# Shaping an antibody around the N-terminus of HypA

A methionine begins the chain of HypA, a hydrogenase maturation factor from Thermoplasmata, and this free end lies within the site our antibody Fv faces. Every structure and binding outcome here is a computational prediction, not an assay result.

Target: MHEFSVMSQIIDGLIEESKKWNAVKVEEVFLDLGDFTMLGEEQLKFSYEILSKDTILQGSTLTINHVKGTIECDCGFKGEMSPSEDSPHRIVPILECPKCRGPARIVNGRECTIKNLRLVVPDV

Starting design: VH: EVQLQQSGPELVRPGASMKISCKASGYTFPNYEMNWVKQSHGKNLEWIGLILFNTGFTSYNQKFKGKATLTVDKSSSTAYMELLSLTSEDSAVYYCAREEYDFDTGEDSEYWGQGTTLTVSS VL: QAVVTQESALTTSPGETVTLTCRSSTGADALLSDANWVQEKPDHLFTGLIGGTSNRLPGVPARFSGSLIGDKAALTITGAQTEDEAIYFCALEYIPRMVFGGGTKLTVL

Predicted structure:
């Protein structure tokens, strides 16, 4: 289950960052998730709930911000591409330019990164 | 290329315990998921459980709780499954299967061991 | 305790398109599940085909595709070949657990 393994790595990084700040609690975690990662939002949320137990992250909220997939082509096309809506898991469409059917390049949409943390730190 | 090498076939008596090893060779990512699978009668597959290499987190099929214990040895890139209190119903072929996700390409990779035949005889 | 159901056997011919299906007894939970497809050939040779419901694994021929059809996961072989004769298992993910289907024996005549 790759969402589970991906979230495990994210959580390791979150715990390390929280220790760096001497946090006593994590309140919120903000994750940017790109359209072209082929990672399911609901699967990531379930993985977070399970893997955050018995850590400083327990009881925190995970907020996932979607990053629109954008492509460009040598023909001059630049535009958005959306994943399919008829699957519980994201399905990445064929990356061909809709104008010329030549190869398209991904500009945005590969993100799976922590944007922000909201922490509680000691007064001292 | 990753290859999974399992320990050889075993013939054991009822009530014994045994440990199957699954050693990865080739390049390995530091964070991966190892699944364990039972194949009975040469056809049916049952998922036993998984272990996450980096944290030691385990998840078990309820049927195999108390029967199977999953562990890893990071230094040798080896995963283990211990089977307890063996009966003839534990006679099967057991597989390890490793799943990896490449953040650079977004691709999944899946590797299967060759299988370990366990025969429990009276 | 989800039960995952597959066709027990299917027969096709070289060049034909065949679709194997995989369904959960807990259909509503399938919207959160991910489907994986694995091929078993006679020497206990397991090859992963599809992960994440539709993601073709590296080295898998383009004739294999995964999709959702209604409440079922589907493996489609477009232009079946004689070497595609095998047993095909689906595995549905119910994080943090997984359930295998009973397998479909595909015969190519």
């Amino acid at each position: 289950m790759h969402e589970f393994s991906v979230m495990s790595q994210i959580i390791d990084g979150l715990i390390e960052e929280s220790k760096k700040w001497n946090a006593v609690k994590v309140e919120e975690v903000f994750l940017d998730l790109g359209d072209f990662t082929m990672l399911g939002e609901e699967q990531l949320k379930f993985s977070y709930e399970i893997l955050s137990k018995d850590t400083i992250l327990q009881g925190s909220t995970l907020t996932i911000n979607h990053v629109k997939g954008t492509i460009e082509c040598d023909c001059g096309f630049k535009g958005e591409m959306s994943p399919s809506e008829d699957s519980p898991h994201r399905i990445v469409p064929i990356l061909e330019c809709p104008k010329c059917r030549g190869p398209a390049r991904i500009v945005n949409g590969r993100e799976c990164t922590i944007k922000n943390l909201r922490l509680v730190v000691p007064d001292v | 290329e990753v290859q999974l090498q399992q320990s050889g076939p075993e013939l054991v008596r009822p009530g014994a315990s045994m440990k199957i090893s699954c050693k990865a060779s080739g390049y390995t990512f530091p964070n991966y998921e190892m699944n364990w699978v039972k194949q009975s009668h040469g056809k049916n597959l049952e998922w036993i459980g998984l272990i996450l290499f980096n944290t030691g987190f385990t998840s078990y099929n309820q049927k195999f709780k108390g029967k199977a214990t999953l562990t890893v040895d990071k230094s040798s890139s080896t995963a283990y499954m211990e089977l307890l209190s063996l009966t003839s119903e534990d006679s099967a072929v057991y597989y390890c299967a490793r799943e990896e996700y490449d953040f650079d390409t977004g691709e999944d990779s899946e590797y299967w061991g060759q299988g370990t035949t366990l025969t429990v005889s009276s | 305790q989800a039960v995952v159901t597959q066709e027990s056997a299917l027969t096709t011919s070289p060049g034909e398109t065949v679709t194997l299906t995989c369904r959960s007894s807990t259909g509503a939970d399938a919207l959160l599940s991910d489907a994986n497809w694995v091929q078993e050939k006679p020497d206990h040779l397991f090859t992963g085909l599809i992960g994440g419901t539709s993601n073709r694994l590296p080295g898998v021929p383009a004739r294999f595709s995964g999709s959702l059809i209604g409440d079922k996961a589907a493996l489609t072989i477009t232009g079946a070949q004689t070497e595609d004769e095998a047993i095909y298992f689906c595995a549905l993910e119910y994080i943090p657990r997984m359930v295998f289907g009973g397998g479909t024996k595909l015969t190519v005549l």

HC and LC mark residues of the binder's heavy and light chains, each numbered sequentially; residues without a prefix belong to the target. Each round mutates the template, meaning the best design so far.

## Round 1

Q: With methionine in place of HC Phe57 and leucine in place of HC Phe103, is predicted binding worse?

A: Yes, it is worse. In the template, HC Phe57 rests on Phe4, Ile50 and Leu51, and HC Phe103 on Val6 and Gln9. The variant cannot be placed reliably, perhaps because flat rings cover these surfaces better than aliphatic chains.

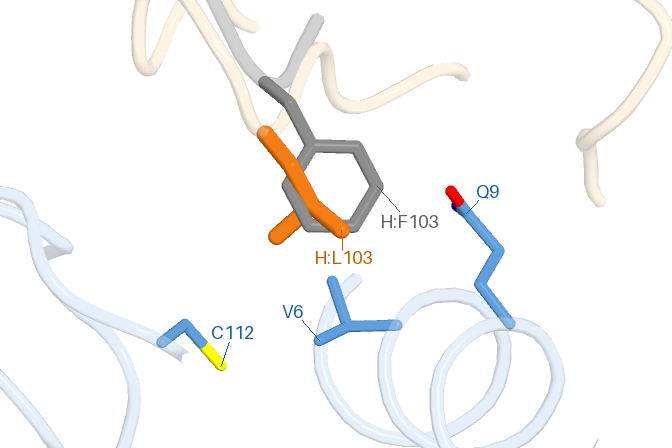
Leucine in place of HC Phe103 near Val6, Gln9 and Cys112, with the old side chain gray, the new one orange and the target blue. Throughout, dashed lines are the polar contacts of just the one model drawn; the text goes by what most predictions agree on, which may be fewer bonds.

## Round 2

Q: Are phenylalanine in place of HC Leu52 and tryptophan in place of HC Tyr101 a predicted upgrade?

A: Yes, an upgrade, and both enter the template. HC Phe52 keeps the Phe4 contact and adds Ser5. HC Trp101 still covers His2, Val6 and Leu39, though the tyrosine's hydrogen bond to the Thr37 backbone disappears. The binder shifts, moving HC Phe103 from Val6 to Thr37 and bringing LC Leu31 against Phe46. Broader rings may fill the site better.

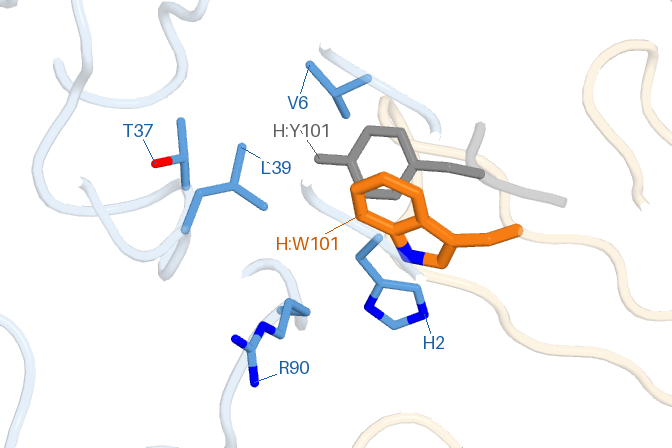
Tryptophan in place of HC Tyr101, with His2, Val6, Thr37 and Leu39.

## Round 3

Q: Does methionine in place of HC Phe52, with tyrosine in place of LC Asn55, retain, exceed or fall short of the template's predicted binding?

A: It falls short. HC Met52 holds Phe4 but loses Ser5. LC Tyr55 leans on Val92, whereas the asparagine grazes His2 and His89 through Ile91. The binder moves, giving up its packing on Thr37 and the contact between LC Leu31 and Phe46.

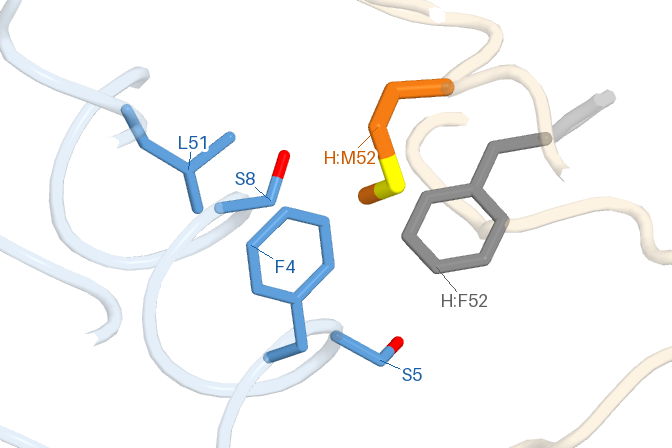
Methionine in place of HC Phe52, with Phe4, Ser5, Ser8 and Leu51.

## Round 4

Q: Do leucine in place of HC Phe52 and glycine in place of HC Asp104 reduce predicted binding?

A: Yes, they reduce it. The leucine touches Phe4 and Leu51 but not Ser5, and the backbone hydrogen bond from HC Asp104 to Arg110 vanishes as the binder shifts. Alongside round 3, this suggests a ring suits HC position 52, though neither round isolates it.

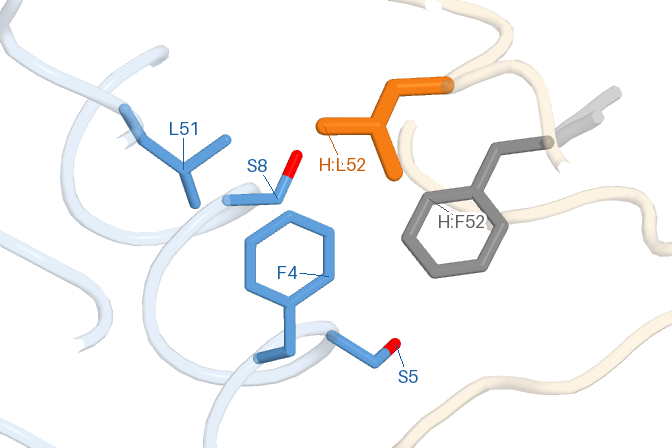
Leucine in place of HC Phe52, with Phe4, Ser5, Ser8 and Leu51.

## Round 5

Q: Do glutamate in place of HC Asp108 and aspartate in place of LC Gly52 leave predicted affinity intact?

A: No, it drops sharply, and no dependable complex emerges. HC Asp108 hydrogen-bonds to His2, which LC Gly52 also brushes. Lengthening one acid while adding another may crowd the histidine and concentrate negative charge.

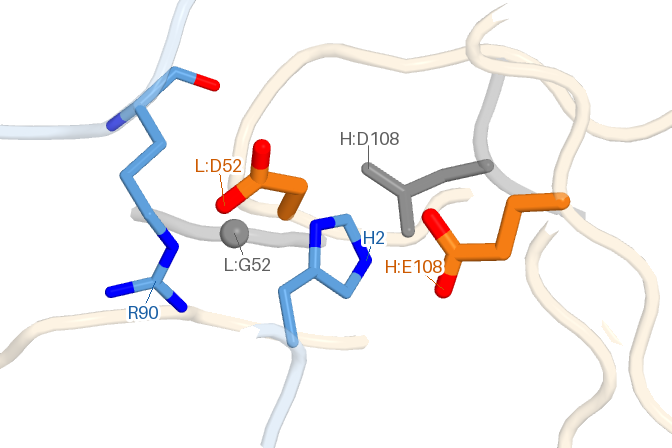
Aspartate in place of LC Gly52 and glutamate in place of HC Asp108, with His2 and Arg90.

## Round 6

Q: With tyrosine in place of both HC Asn31 and LC Pro96, is modelled binding worse?

A: Yes, far worse, with the binder's position uncertain. HC Asn31 lies against Gln9, and LC Pro96 against Phe4 and Ile50. Tyrosine may be too large for either spot, and losing proline could loosen its loop.

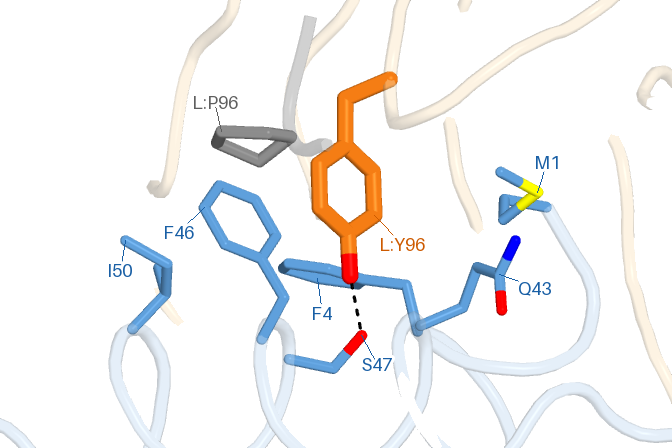
Tyrosine in place of LC Pro96, with Met1, Phe4, Phe46 and Ile50.

## Round 7

Q: Are tyrosine in place of HC Phe103 and phenylalanine in place of LC Leu32 a predicted upgrade?

A: No, a steep downgrade without a trustworthy structure. HC Phe103 sits against Thr37, Leu39 and Cys112, where an added hydroxyl might lack a partner. LC Leu32 only skims Gln43, so its contacts explain little.

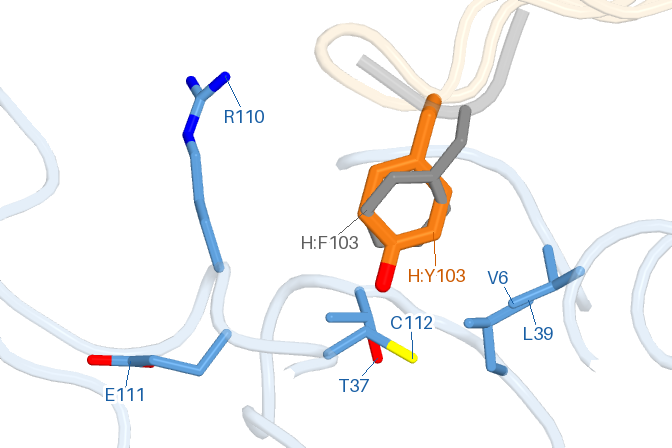
Tyrosine in place of HC Phe103, with Val6, Thr37, Leu39 and Cys112.

## Round 8

Q: How does predicted binding compare with the template's given glutamate in place of HC Asn31 and glutamine in place of HC Leu50?

A: It falls far short, and the placement is unreliable. The template's asparagine touches Gln9 and its leucine touches Met1. A polar amide is plausibly a poorer neighbour for methionine, though the new charge could also matter.

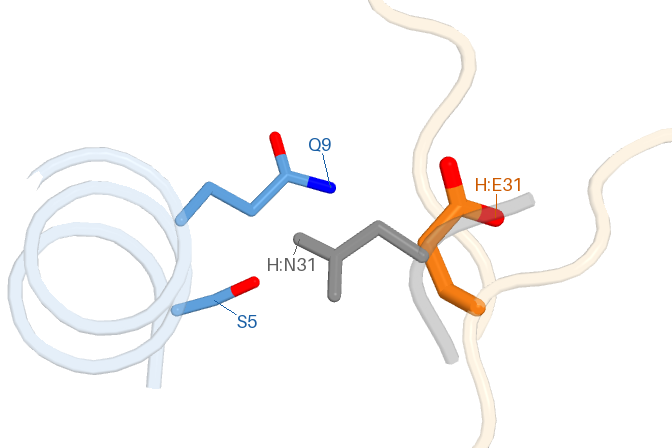
Glutamate in place of HC Asn31, overlaid on the template's pose, with Ser5 and Gln9.

## Round 9

Q: Do phenylalanine in place of HC Trp101 and glutamine in place of LC Leu31 reduce expected binding?

A: Yes, greatly, leaving no credible arrangement. The tryptophan spans His2, Val6 and Leu39, while the leucine meets Glu42, Gln43 and Phe46. A smaller ring and a polar side chain probably bury less of these surfaces.

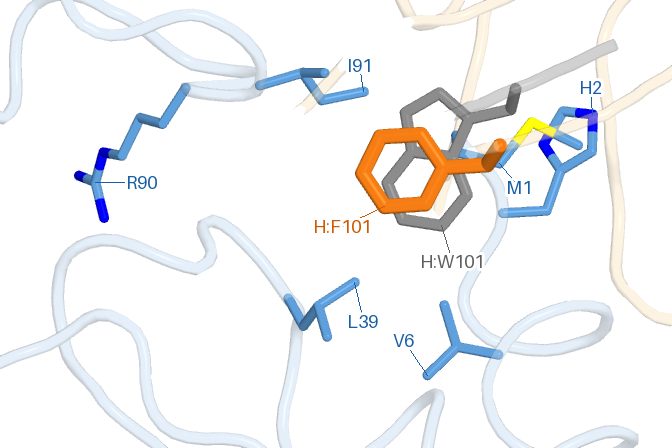
Phenylalanine in place of HC Trp101, with His2, Val6 and Leu39.

## Round 10

Q: Does computed affinity survive tyrosine in place of HC Glu33 and glutamine in place of HC Asp108?

A: No, it plunges, and the complex is poorly defined. HC Glu33 lies at the edge of Met1, where a ring may not fit. As in round 5, a longer side chain replaces the aspartate that hydrogen-bonds to His2, hinting that reach matters.

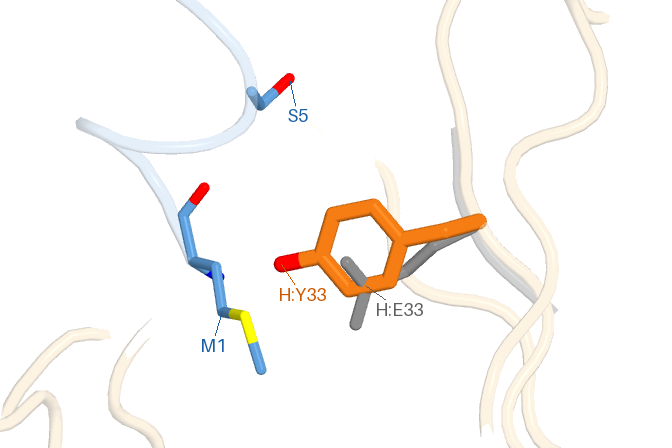
Tyrosine in place of HC Glu33, overlaid on the template's pose, with Met1 and Ser5.

## Round 11

Q: With valine in place of HC Phe57 and lysine in place of LC Asn55, is predicted binding worse?

A: Yes, much worse, with no settled position. Valine is probably too short to match the ring's contact with Phe4 and Leu51. Lysine also puts positive charge where the asparagine grazes Arg90.

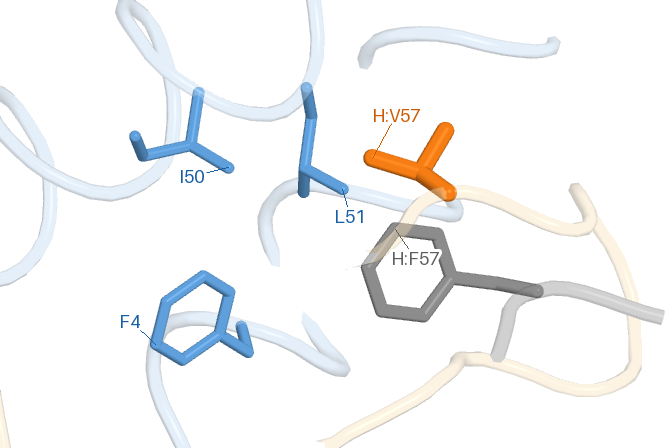
Valine in place of HC Phe57, with Phe4, Ile50 and Leu51.

## Round 12

Q: Are threonine in place of LC Leu31 and leucine in place of LC Met98 a modelled upgrade?

A: No, a large downgrade that cannot be positioned with confidence. Threonine, like glutamine earlier, brings polarity to the leucine's seat on Glu42, Gln43 and Phe46. LC Met98 has only a glancing contact with Met1, but its replacement may contribute.

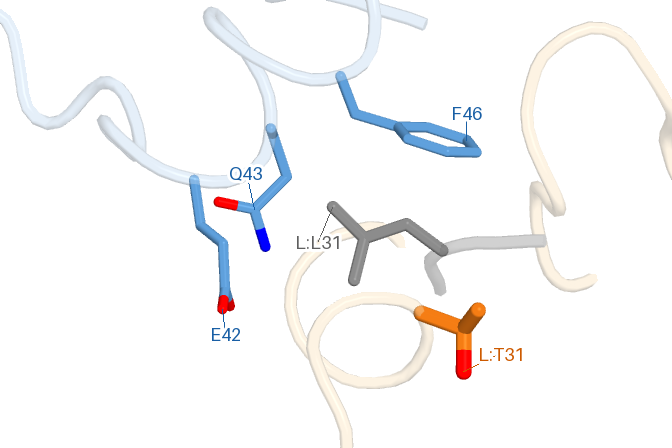
Threonine in place of LC Leu31, overlaid on the template's pose, with Glu42, Gln43 and Phe46.

## Round 13

Q: Does asparagine in place of HC Thr55, with threonine in place of LC Arg97, retain, exceed or fall short of the template's predicted binding?

A: It exceeds it, and both mutations carry forward. Before and after, HC position 55 just brushes Ser8 and Asp12, and LC position 97 brushes Met1. The contacts do not explain the gain.

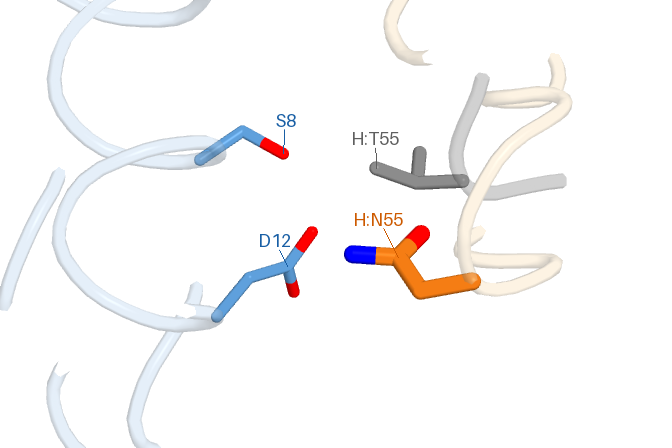
Asparagine in place of HC Thr55, with Ser8 and Asp12.

## Round 14

Q: Do tyrosine in place of LC Glu93 and methionine in place of LC Pro96 reduce predicted binding?

A: Yes, severely. The tyrosine preserves the glutamate's packing and hydrogen bond to the Met1 backbone. The methionine keeps Phe4 but trades Ile50 for Met1. As the binder shifts, LC Ile95 loses Phe4 and LC Leu31 loses Phe46, suggesting that extra bulk unsettles this hydrophobic cluster.

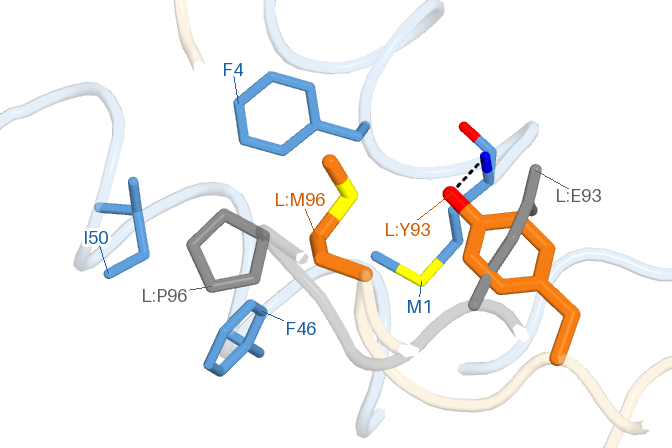
Methionine in place of LC Pro96 and tyrosine in place of LC Glu93, with Met1, Phe4, Phe46 and Ile50.

## Round 15

Q: Do glycine in place of LC Ala30 and valine in place of LC Leu31 leave predicted affinity unchanged?

A: No, it increases, and the template takes both. Valine keeps Glu42, Gln43 and Phe46, and glycine grazes Phe46 where alanine has no steady contact. The LC Leu32 backbone now hydrogen-bonds to Gln43, LC Asp34 meets Arg90, and LC Thr53 meets His89. Smaller nonpolar residues may let the loop settle closer.

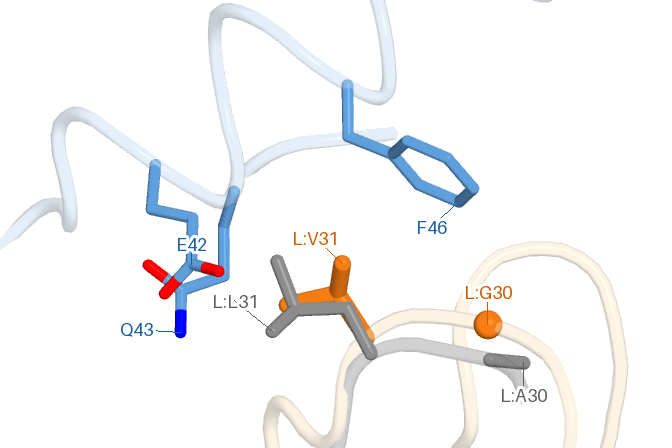
Valine in place of LC Leu31 and glycine in place of LC Ala30, with Glu42, Gln43 and Phe46.

## Round 16

Q: With leucine in place of HC Phe103 and lysine in place of LC Leu32, is computed binding worse?

A: Yes, far worse. HC Leu103 loses the ring's hold on Thr37 and Cys112 and merely skims Val6. LC Lys32 loses the backbone hydrogen bond to Gln43, and neighbouring LC Val31 slips off Glu42 and Gln43. New packing on Met1 apparently cannot compensate.

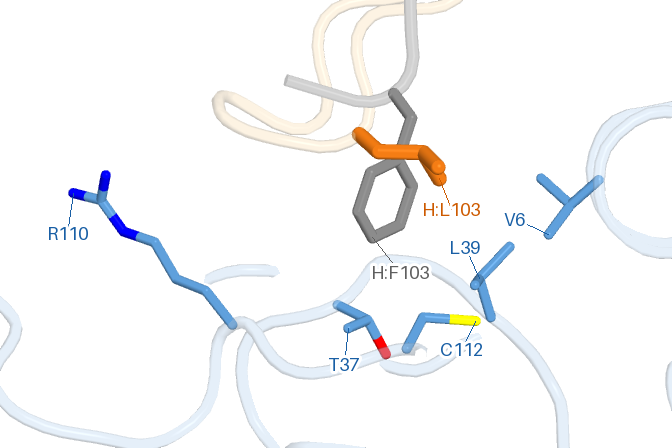
Leucine in place of HC Phe103, with Val6, Thr37 and Cys112.

## Round 17

Q: Are asparagine in place of HC Glu110 and glutamine in place of LC Glu93 a predicted upgrade?

A: Yes, an upgrade, and both are kept. HC position 110 has no steady target contact either way. LC Gln93 preserves the packing and hydrogen bond at Met1, while LC Ser33 gains Met1 and a hydrogen bond to Glu3, and HC Phe103 regains Val6. The glutamate lies near Glu3 in the starting design, so removing its charge without tyrosine's bulk may ease repulsion.

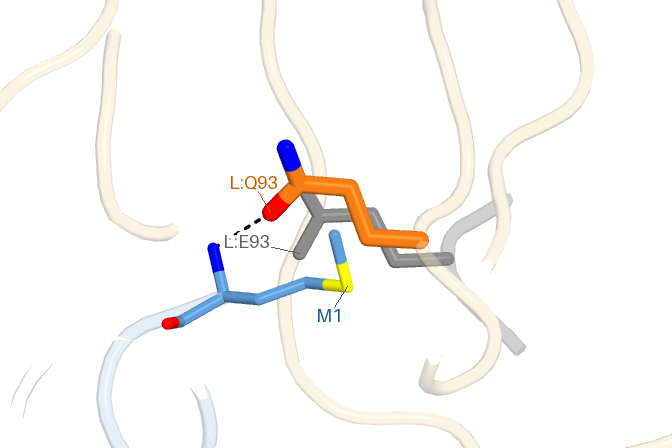
Glutamine in place of LC Glu93, with Met1.

## What the target wants

The best design combines rounds 2, 13, 15 and 17. It has a confidently modelled interface and is predicted to bind far better than the start.

Final design: VH: EVQLQQSGPELVRPGASMKISCKASGYTFPNYEMNWVKQSHGKNLEWIGLIFFNNGFTSYNQKFKGKATLTVDKSSSTAYMELLSLTSEDSAVYYCAREEWDFDTGEDSNYWGQGTTLTVSS VL: QAVVTQESALTTSPGETVTLTCRSSTGADGVLSDANWVQEKPDHLFTGLIGGTSNRLPGVPARFSGSLIGDKAALTITGAQTEDEAIYFCALQYIPTMVFGGGTKLTVL

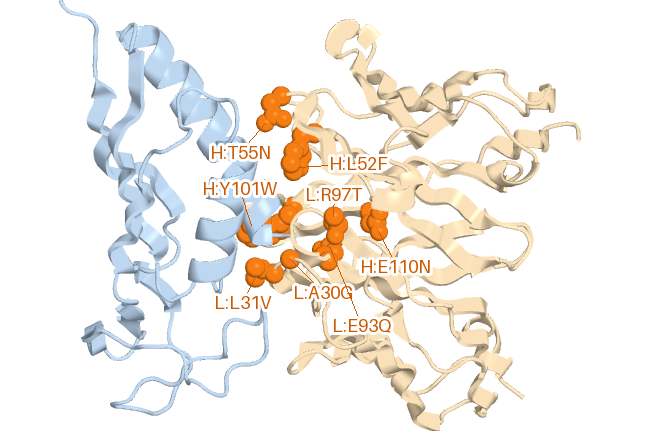
The final complex, with the target pale blue, the binder pale orange and side chains that differ from the start as orange spheres.

Because mutations come in pairs, preferences at single positions remain inferences. The predictions favor aromatic rings on the heavy chain: HC Phe52 and HC Phe57 around Phe4, HC Trp101 over His2, Val6 and Leu39, and HC Phe103 against Val6, Thr37 and Cys112. On the light chain they favor compact nonpolar residues, with LC Val31, LC Ile95 and LC Pro96 covering Phe4, Phe46 and Ile50 between them.

Polar partners complete the modelled fit. HC Glu99 and LC Gln93 hydrogen-bond to the Met1 backbone, HC Asp108 to His2, and HC Asn54 and HC Asn55 to Asp12, while LC Asp34 forms a salt bridge with Arg90.

The predictions argue against shrinking those rings, adding a hydroxyl to HC Phe103, lengthening HC Asp108, making LC position 31 polar, or replacing LC Pro96 with something bulky.